The target is a DUF7344 domain-containing protein from Haladaptatus.

Target sequence: MPTLDNIDTPAPSVIFSTLASSRRRLVLRQLIEHGPSLTVPTLAERIADQQSDTDQRRVFAQLHHSHLPKLEDSGIVRIEGDCVTLEEHADAIEPYLLLAERYDSMHEK

Starting minibinder sequence: SLPLKDVENIVRNLIADLKERLARLLKSPEVEDNKLEIRQIREGLKKLNKALRLVIRERAAVAAGADPDGKQERRVKNRVAKIVMTIPEQLF

Structure prediction before any mutation:
Amino acid sequence: MPTLDNIDTPAPSVIFSTLASSRRRLVLRQLIEHGPSLTVPTLAERIADQQSDTDQRRVFAQLHHSHLPKLEDSGIVRIEGDCVTLEEHADAIEPYLLLAERYDSMHEK
Amino acid sequence: SLPLKDVENIVRNLIADLKERLARLLKSPEVEDNKLEIRQIREGLKKLNKALRLVIRERAAVAAGADPDGKQERRVKNRVAKIVMTIPEQLF
Repeated sequence: MPTLDNIDTPAPSVIFSTLASSRRRLVLRQLIEHGPSLTVPTLAERIADQQSDTDQRRVFAQLHHSHLPKLEDSGIVRIEGDCVTLEEHADAIEPYLLLAERYDSMHEK
Repeated sequence: SLPLKDVENIVRNLIADLKERLARLLKSPEVEDNKLEIRQIREGLKKLNKALRLVIRERAAVAAGADPDGKQERRVKNRVAKIVMTIPEQLF
């Protein structure tokens, strides 16, 4: 009987590292609620609105160069052109996301 | 909503991952070079064990009907979220 982790589900430590950024948490929430596929410009617009950051170009650049590559490297999303799609094993992530979002609510004011 | 059972599972999973990493570091021929990381992991484990005890205690209280309006449950979830999210991500 194999004791290995599920090959389709990221390890808890990978999930935790991925969720350490509030912007990555917002990307995942958007994909869960409005996806599973959204474009990078749409994500940048919605995240800028939610974080009261009027510089959508800066948000876009951060997503493109940092956050989306991290999410893709973790196996949580795939990127095809400017389309970001949530992978099927993302259900394992939502409890961790919910816990991390409680931390957000304590600091977003 | 995030049930206390799920919070407990998250904390247990993180403890298991840190314990595994600690075991690898202690058996490494480079253990002396990793003393700071070992200390940080042990500190993280102490924090996670505290979080685990808080969740277990609150689950027992809820089962006994001692938190009927859920106020203590919400406080425990918030406190655990803070404990978990302040552990440095590089330890994982």

All structures and mutational effects described here were predicted by computation rather than measured.

The first trial, Met85→Lys/Phe92→Ile, sent computed binding sharply down. In the starting binder, Met85 of helix 3 lay against the target's Phe16, Ala100 and Tyr103, while the terminal Phe92 met target Ser13 and Phe16. The variant could not be placed reliably on the target. Putting a charge into a hydrophobic patch was a plausible cause, although losing the terminal ring may also have mattered.

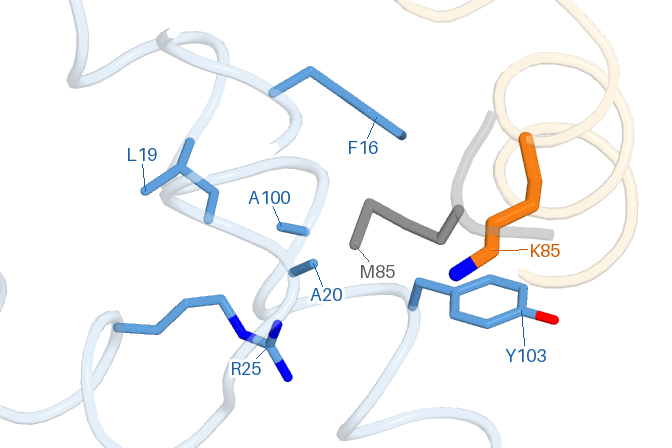
Met85→Lys near target Phe16, Ala100 and Tyr103, with the old side chain gray, the new one orange and target residues blue. Dashes in these pictures mark polar contacts in a single prediction; the text goes by what most predictions agree on, which may be fewer bonds.

Ala81→Leu/Met85→Gln, also made in the starting design, was predicted to be strongly deleterious. The binder's Ala81 had sat against target Leu99, Arg102 and Tyr103, one helical turn from Met85. Again no dependable binding geometry emerged. Leucine may have been too bulky for its site, or glutamine too polar to replace methionine.

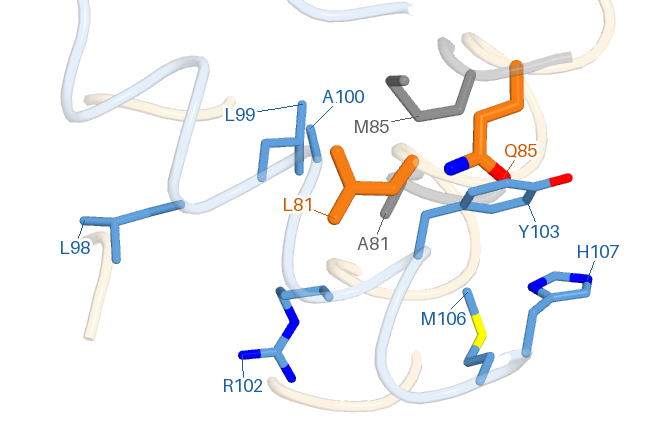
Ala81→Leu/Met85→Gln laid onto the earlier pose, near target Leu99, Ala100, Arg102 and Tyr103.

With Arg42→Gln/Arg74→Glu, computed binding went up. Binder position 42, in helix 2, had no consistent target contact in either form. In helix 3, Arg74 had only grazed the target's Arg102, whereas Glu74 formed a salt bridge with it, and binder Val80 also came against target Leu99. Exchanging a like charge for an opposite one offered a likely explanation, though it was not tested alone. Both mutations were kept, making this variant the incumbent.

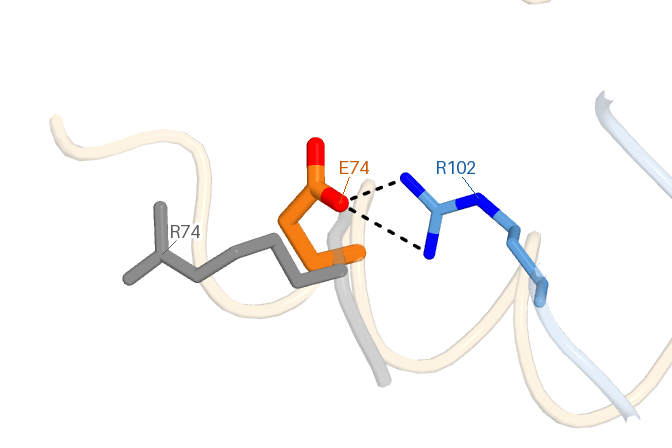
Arg74→Glu beside target Arg102.

The predicted effect of Leu2→Ala/Glu89→Ser was negative. Leu2, in the binder's N-terminal loop, had covered target Pro95, Leu98 and Leu99, and alanine held none of these contacts. In helix 3, Glu89 had rested on target Ala20, while serine only brushed Ser17 and Ala20. Binder Val80 also left Leu99. Both mutations shortened a contacting side chain, with the greater loss of hydrophobic cover at position 2.

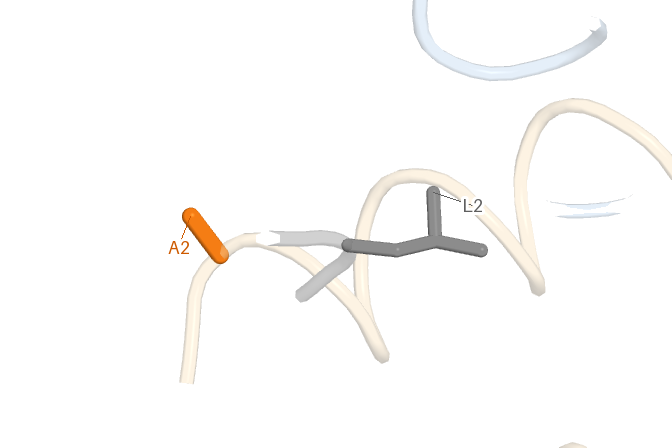
Leu2→Ala, with the old binder laid onto the new pose and no target residue near enough to draw.

Val84→Ile/Ile87→Val was predicted to be neutral, and the incumbent stayed. In helix 3, Val84 had touched target Phe16 and Leu99, whereas isoleucine met only Phe16; position 87 stayed clear of the target. The binder's Phe92 gained target Ser17, while its Val80 and Glu89 lost Leu99 and Ala20, respectively. These conservative exchanges seemed to redistribute contacts without improving the fit.

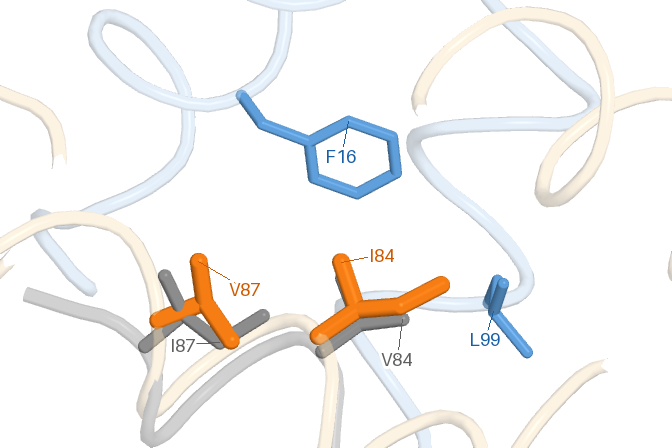
Val84→Ile/Ile87→Val with target Phe16 and Leu99.

Computed binding fell steeply with Leu2→Tyr/Lys77→Glu. Tyrosine retained none of the leucine's contacts with target Pro95, Leu98 and Leu99. In helix 3, Glu77 replaced a like-charge encounter with target Arg102 by a salt bridge, but the binder's Glu74 lost its own bridge to that arginine, and its Val80 left Leu99. The ion pair had therefore merely moved, while a hydrophobic contact site was given up. A larger side chain at position 2 was apparently no substitute for one that fitted.

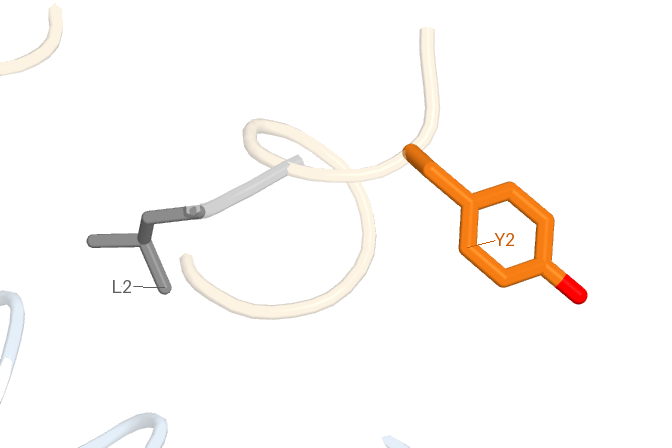
Leu2→Tyr, with the old binder laid onto the new pose and no target residue within drawing range.

Asp17→Val/Met85→Phe was predicted to be beneficial. Asp17, in binder helix 1, had touched target Pro12 and hydrogen-bonded to Ser13, including its backbone; valine simply rested against Ser13. Phe85 preserved the methionine's contacts with target Phe16, Ala100 and Tyr103 and added Leu99. Binder Glu89 gained target Phe16, while binder Leu14, Val80 and Lys82 lost contacts. The ring may have filled the hydrophobic patch more fully, and valine may have avoided the cost of stripping water from a carboxylate. Both mutations passed into the new incumbent.

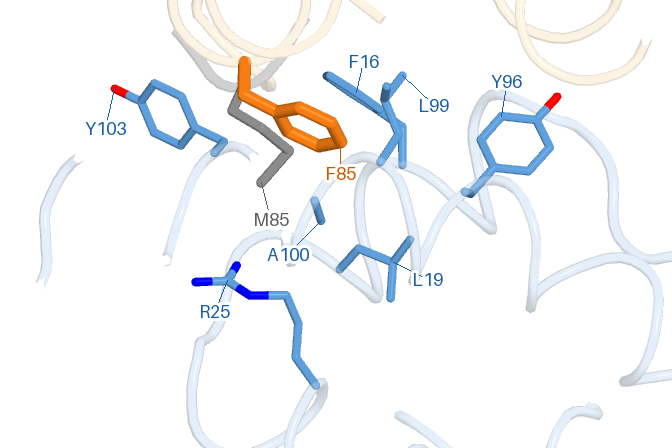
Met85→Phe among target Phe16, Leu99, Ala100 and Tyr103.

Leu2→Ala/Ile10→Leu lowered computed binding. Ala2 kept only target Pro95. In helix 1, Ile10 had lain against target Pro95, Tyr96 and Leu99, but leucine met Pro12 and Tyr96 instead, and the hydrogen bond from binder Asn13 to Tyr96 disappeared. New contacts elsewhere, including binder Val7 against target Leu99, evidently did not compensate. Both mutations withdrew from the same hydrophobic stretch, and either could have been costly.

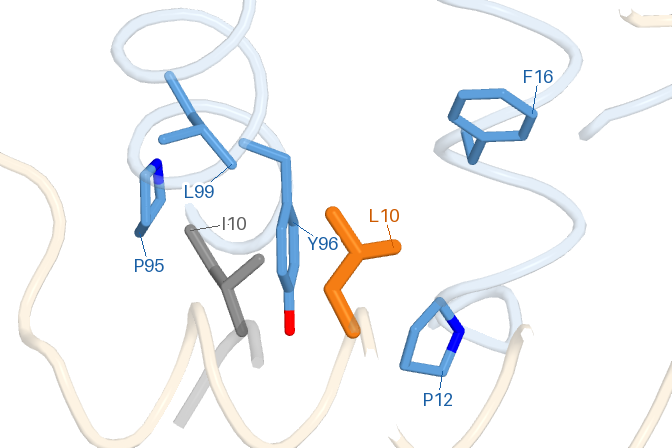
Ile10→Leu near target Pro12, Pro95, Tyr96 and Leu99.

Glu74→Asp/Lys82→Ala left computed binding essentially unchanged and was not retained. The shorter acid maintained the salt bridge to target Arg102 and added a backbone hydrogen bond with it. At position 82 of helix 3, alanine skimmed target Tyr103 and Met106 much as lysine had. Either acid seemed adequate, and the lysine had probably contributed little.

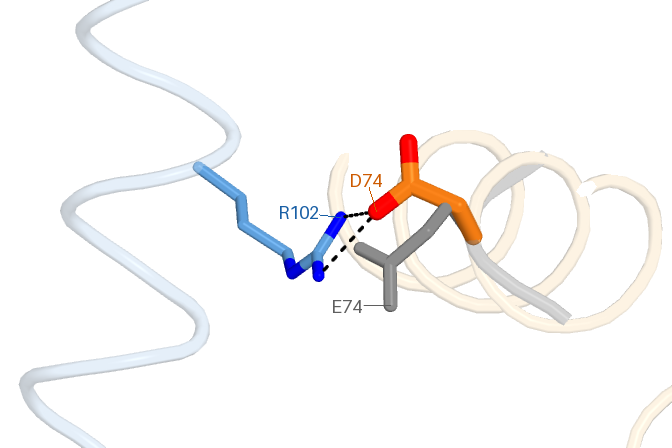
Glu74→Asp next to target Arg102.

The predicted effect of Val84→Ile/Phe85→Met was also neutral, leaving the incumbent in place. Binder position 84 touched target Phe16 in both forms. Met85 kept target Phe16, Ala100 and Tyr103 but gave up Leu99, and binder Lys82 gained a contact with Tyr103 as Ala81 lost one. Methionine thus appeared about as serviceable as phenylalanine, at least beside Ile84, which suggested that Val17 had a share in the earlier gain.

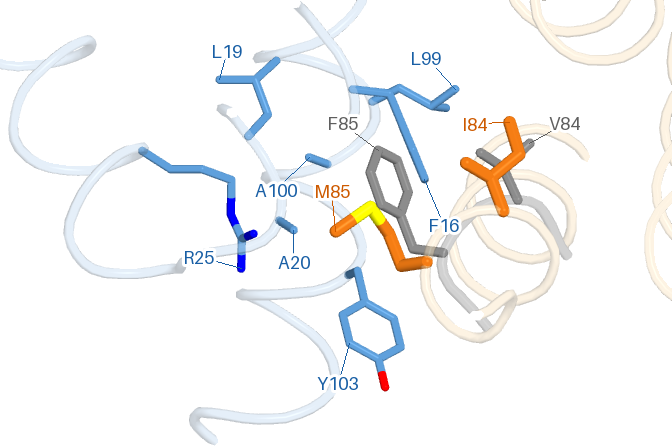
Val84→Ile/Phe85→Met with target Phe16, Leu99, Ala100 and Tyr103.

Lys77→Arg/Phe85→Val was predicted to be deleterious. Arginine, like lysine, held a positive charge against target Arg102. Val85 still touched target Ala100 and Tyr103 but no longer reached Phe16 or Leu99. Among other shifts, binder Val84 regained Leu99, and binder Glu89 exchanged Phe16 for a salt bridge with target Arg24. Since position 77 changed little in character, the likelier problem was that valine was too short for the space methionine and phenylalanine could fill.

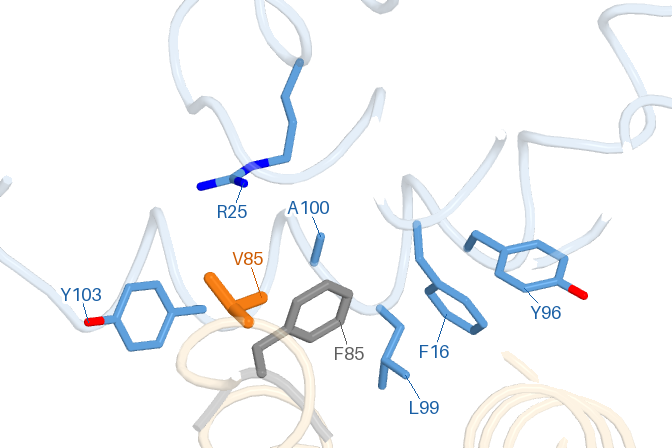
Phe85→Val near target Phe16, Leu99, Ala100 and Tyr103.

Computed binding went down with Val17→Ser/Ala81→Val. Serine lost the valine's contact with target Ser13. Val81 added target Arg102 and Met106 to the alanine's contacts with Leu99 and Tyr103, while binder Thr86 left Tyr103 and binder Phe92 gained Ser13. Extra contacts need not mean a better fit: the branched side chain may have crowded a close approach between helices, although the loss at position 17 could equally have been responsible.

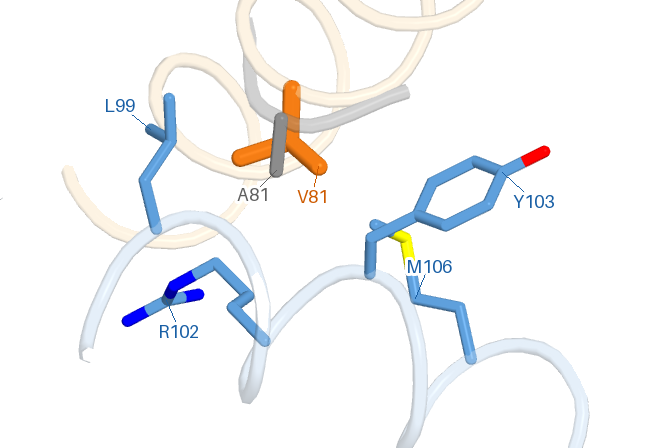
Ala81→Val against target Leu99, Arg102, Tyr103 and Met106.

For Lys82→Phe/Pro88→Val, the predicted effect was positive. Where lysine had made only glancing contact, Phe82 lay against target Tyr103, Met106 and His107. Pro88 had stood clear of the target, but valine reached Phe16 and Ala20, and removing proline may also have steadied the end of helix 3. Target Phe16 gained binder Ile10 as a partner while losing Val84 and Phe85, and Val84 returned to target Leu99. Both mutations extended the nonpolar interface, and they were carried forward together as the incumbent.

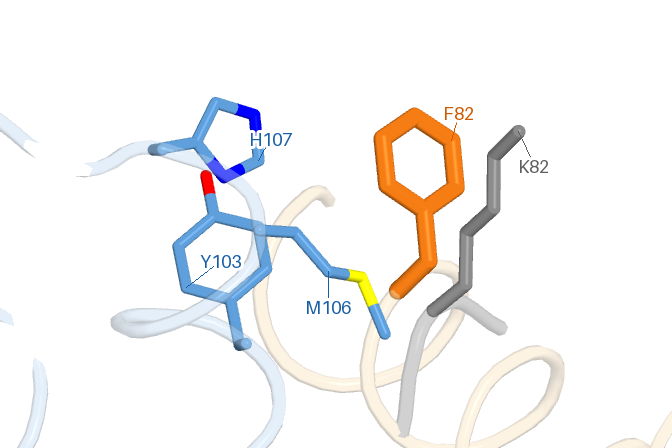
Lys82→Phe alongside target Tyr103, Met106 and His107.

Asp6→Phe/Glu74→Arg made no appreciable difference to computed binding and was set aside. In binder helix 1, phenylalanine touched target Pro95 just as aspartate had. Restoring Arg74 removed the salt bridge to target Arg102. Either the enlarged interface depended little on that bridge, or the new ring offset its loss.

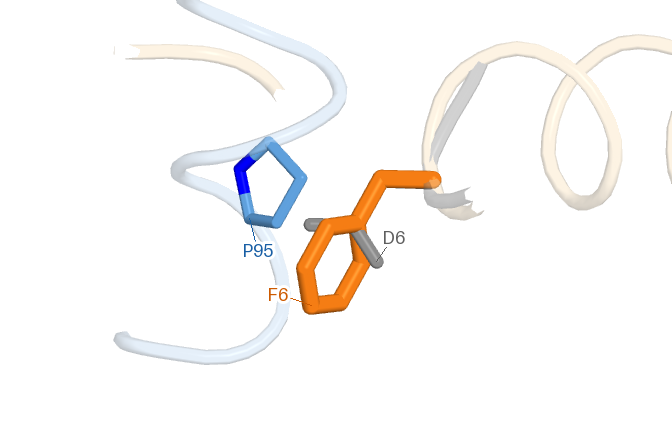
Asp6→Phe beside target Pro95.

Glu89→Arg/Phe92→Trp was predicted to be neutral and was not adopted. In the incumbent, Glu89 formed a salt bridge with target Arg25 and both touched and hydrogen-bonded to Tyr103; arginine merely grazed Ala20 and Tyr103. Trp92 met target Phe16 and Ser17, as phenylalanine had. The lost polar interactions may have been worth little, as is common where water competes for them.

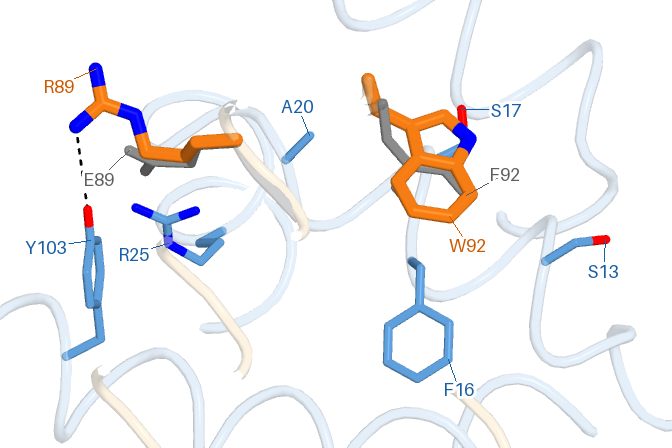
Glu89→Arg/Phe92→Trp near target Phe16, Ser17, Arg25 and Tyr103.

Computed binding held level with Lys77→Glu/Thr86→Val, so the incumbent remained. Glu77 again turned a like-charge contact with target Arg102 into a salt bridge, and binder Asn78 settled against that arginine. Val86, in helix 3, met target Tyr103 more fully than threonine had. The contacts did not explain the lack of gain. The tolerance of Glu77 did, however, point to Tyr2 as the main cause of the earlier steep drop, with the caveat that the background had changed.

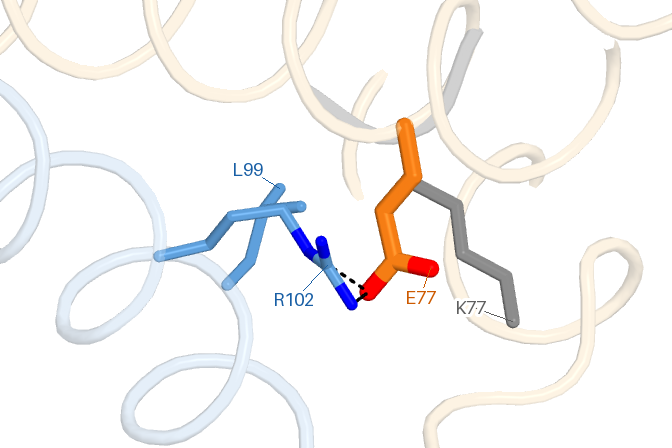
Lys77→Glu near target Leu99 and Arg102.

Phe82→Leu/Glu89→Trp had a neutral predicted effect and was not kept. Leu82 retained target Tyr103 but not Met106 or His107, and Trp89 made no lasting contact in place of the glutamate's bonds to target Arg25 and Tyr103. Glu89 again looked dispensable. The full reach of Phe82 also seemed unnecessary, suggesting that a hydrophobic contact with Tyr103 sufficed or that Val88 had supplied much of the earlier benefit.

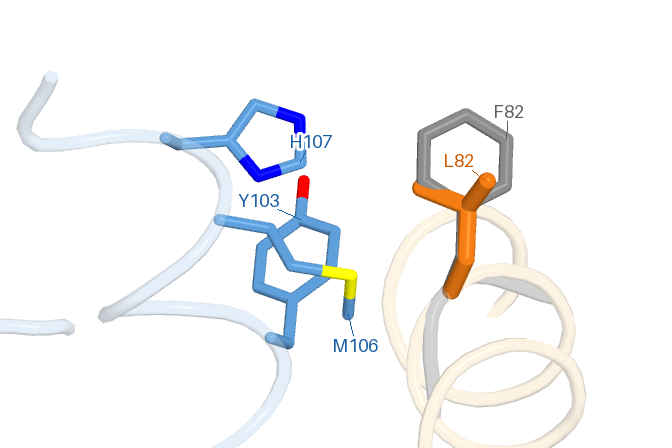
Phe82→Leu with target Tyr103, Met106 and His107.

With Lys77→Tyr/Asn78→Tyr, computed binding stayed about the same, and the incumbent was retained. Tyr77 lay against target Arg102 without the lysine's like charge. Tyr78 kept the asparagine's contact with target Met106 but traded its hydrogen bond to Arg102 for a packing contact, while binder Phe82 lost target His107. This edge of the interface seemed to accept aromatic and polar side chains about equally.

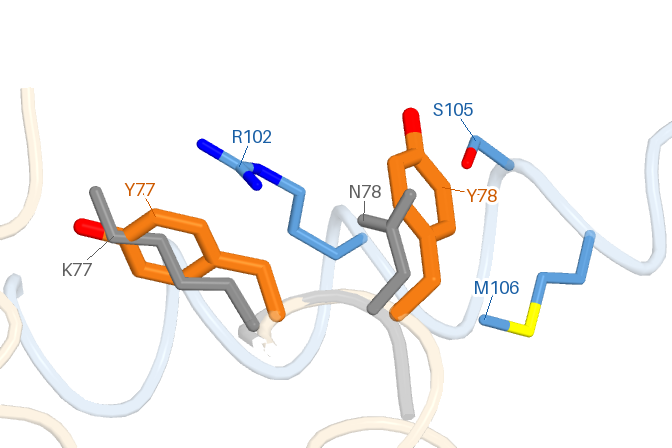
Lys77→Tyr/Asn78→Tyr near target Arg102, Ser105 and Met106.

The best design overall carried Asp17→Val/Arg42→Gln/Arg74→Glu/Lys82→Phe/Met85→Phe/Pro88→Val. Its computed binding was far above that of the starting design, and its interface was predicted with confidence.

Final sequence: SLPLKDVENIVRNLIAVLKERLARLLKSPEVEDNKLEIRQIQEGLKKLNKALRLVIRERAAVAAGADPDGKQEERVKNRVAFIVFTIVEQLF

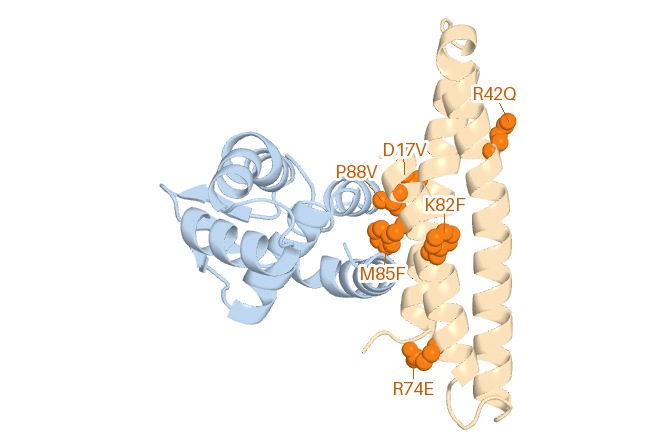
The final complex, with the target pale blue, the binder pale orange and side chains that differ from the start as orange spheres.

The predictions favored a binder that covered the target's largely helical, hydrophobic face, formed by Phe16, Pro95, Tyr96, Leu99, Ala100 and Tyr103, although each preference was inferred from paired mutations. Binder position 85 called for a large nonpolar side chain, phenylalanine or methionine; variants with a charged, polar or short residue there fared worse. Leu2 and Ile10 were favored over the target's Pro95 and Leu99, with Leu14 against target Phe16 and Asn13 hydrogen-bonding to target Tyr96. The better designs kept alanine at binder position 81 and had valine at 17 near target Ser13, valine at 88 against target Phe16 and Ala20, and phenylalanine or leucine at 82 against target Tyr103. Valine or isoleucine served at 84, and either aromatic residue tried at 92.

The polar rim was more forgiving. An acid at binder position 74 complemented target Arg102 but did not appear essential, and varying positions 77, 78 and 89 in the best design changed computed binding little. The predictions argued chiefly against putting polar groups in the hydrophobic center, shortening the side chain at 85, replacing Leu2 with alanine or tyrosine and, less certainly, enlarging Ala81.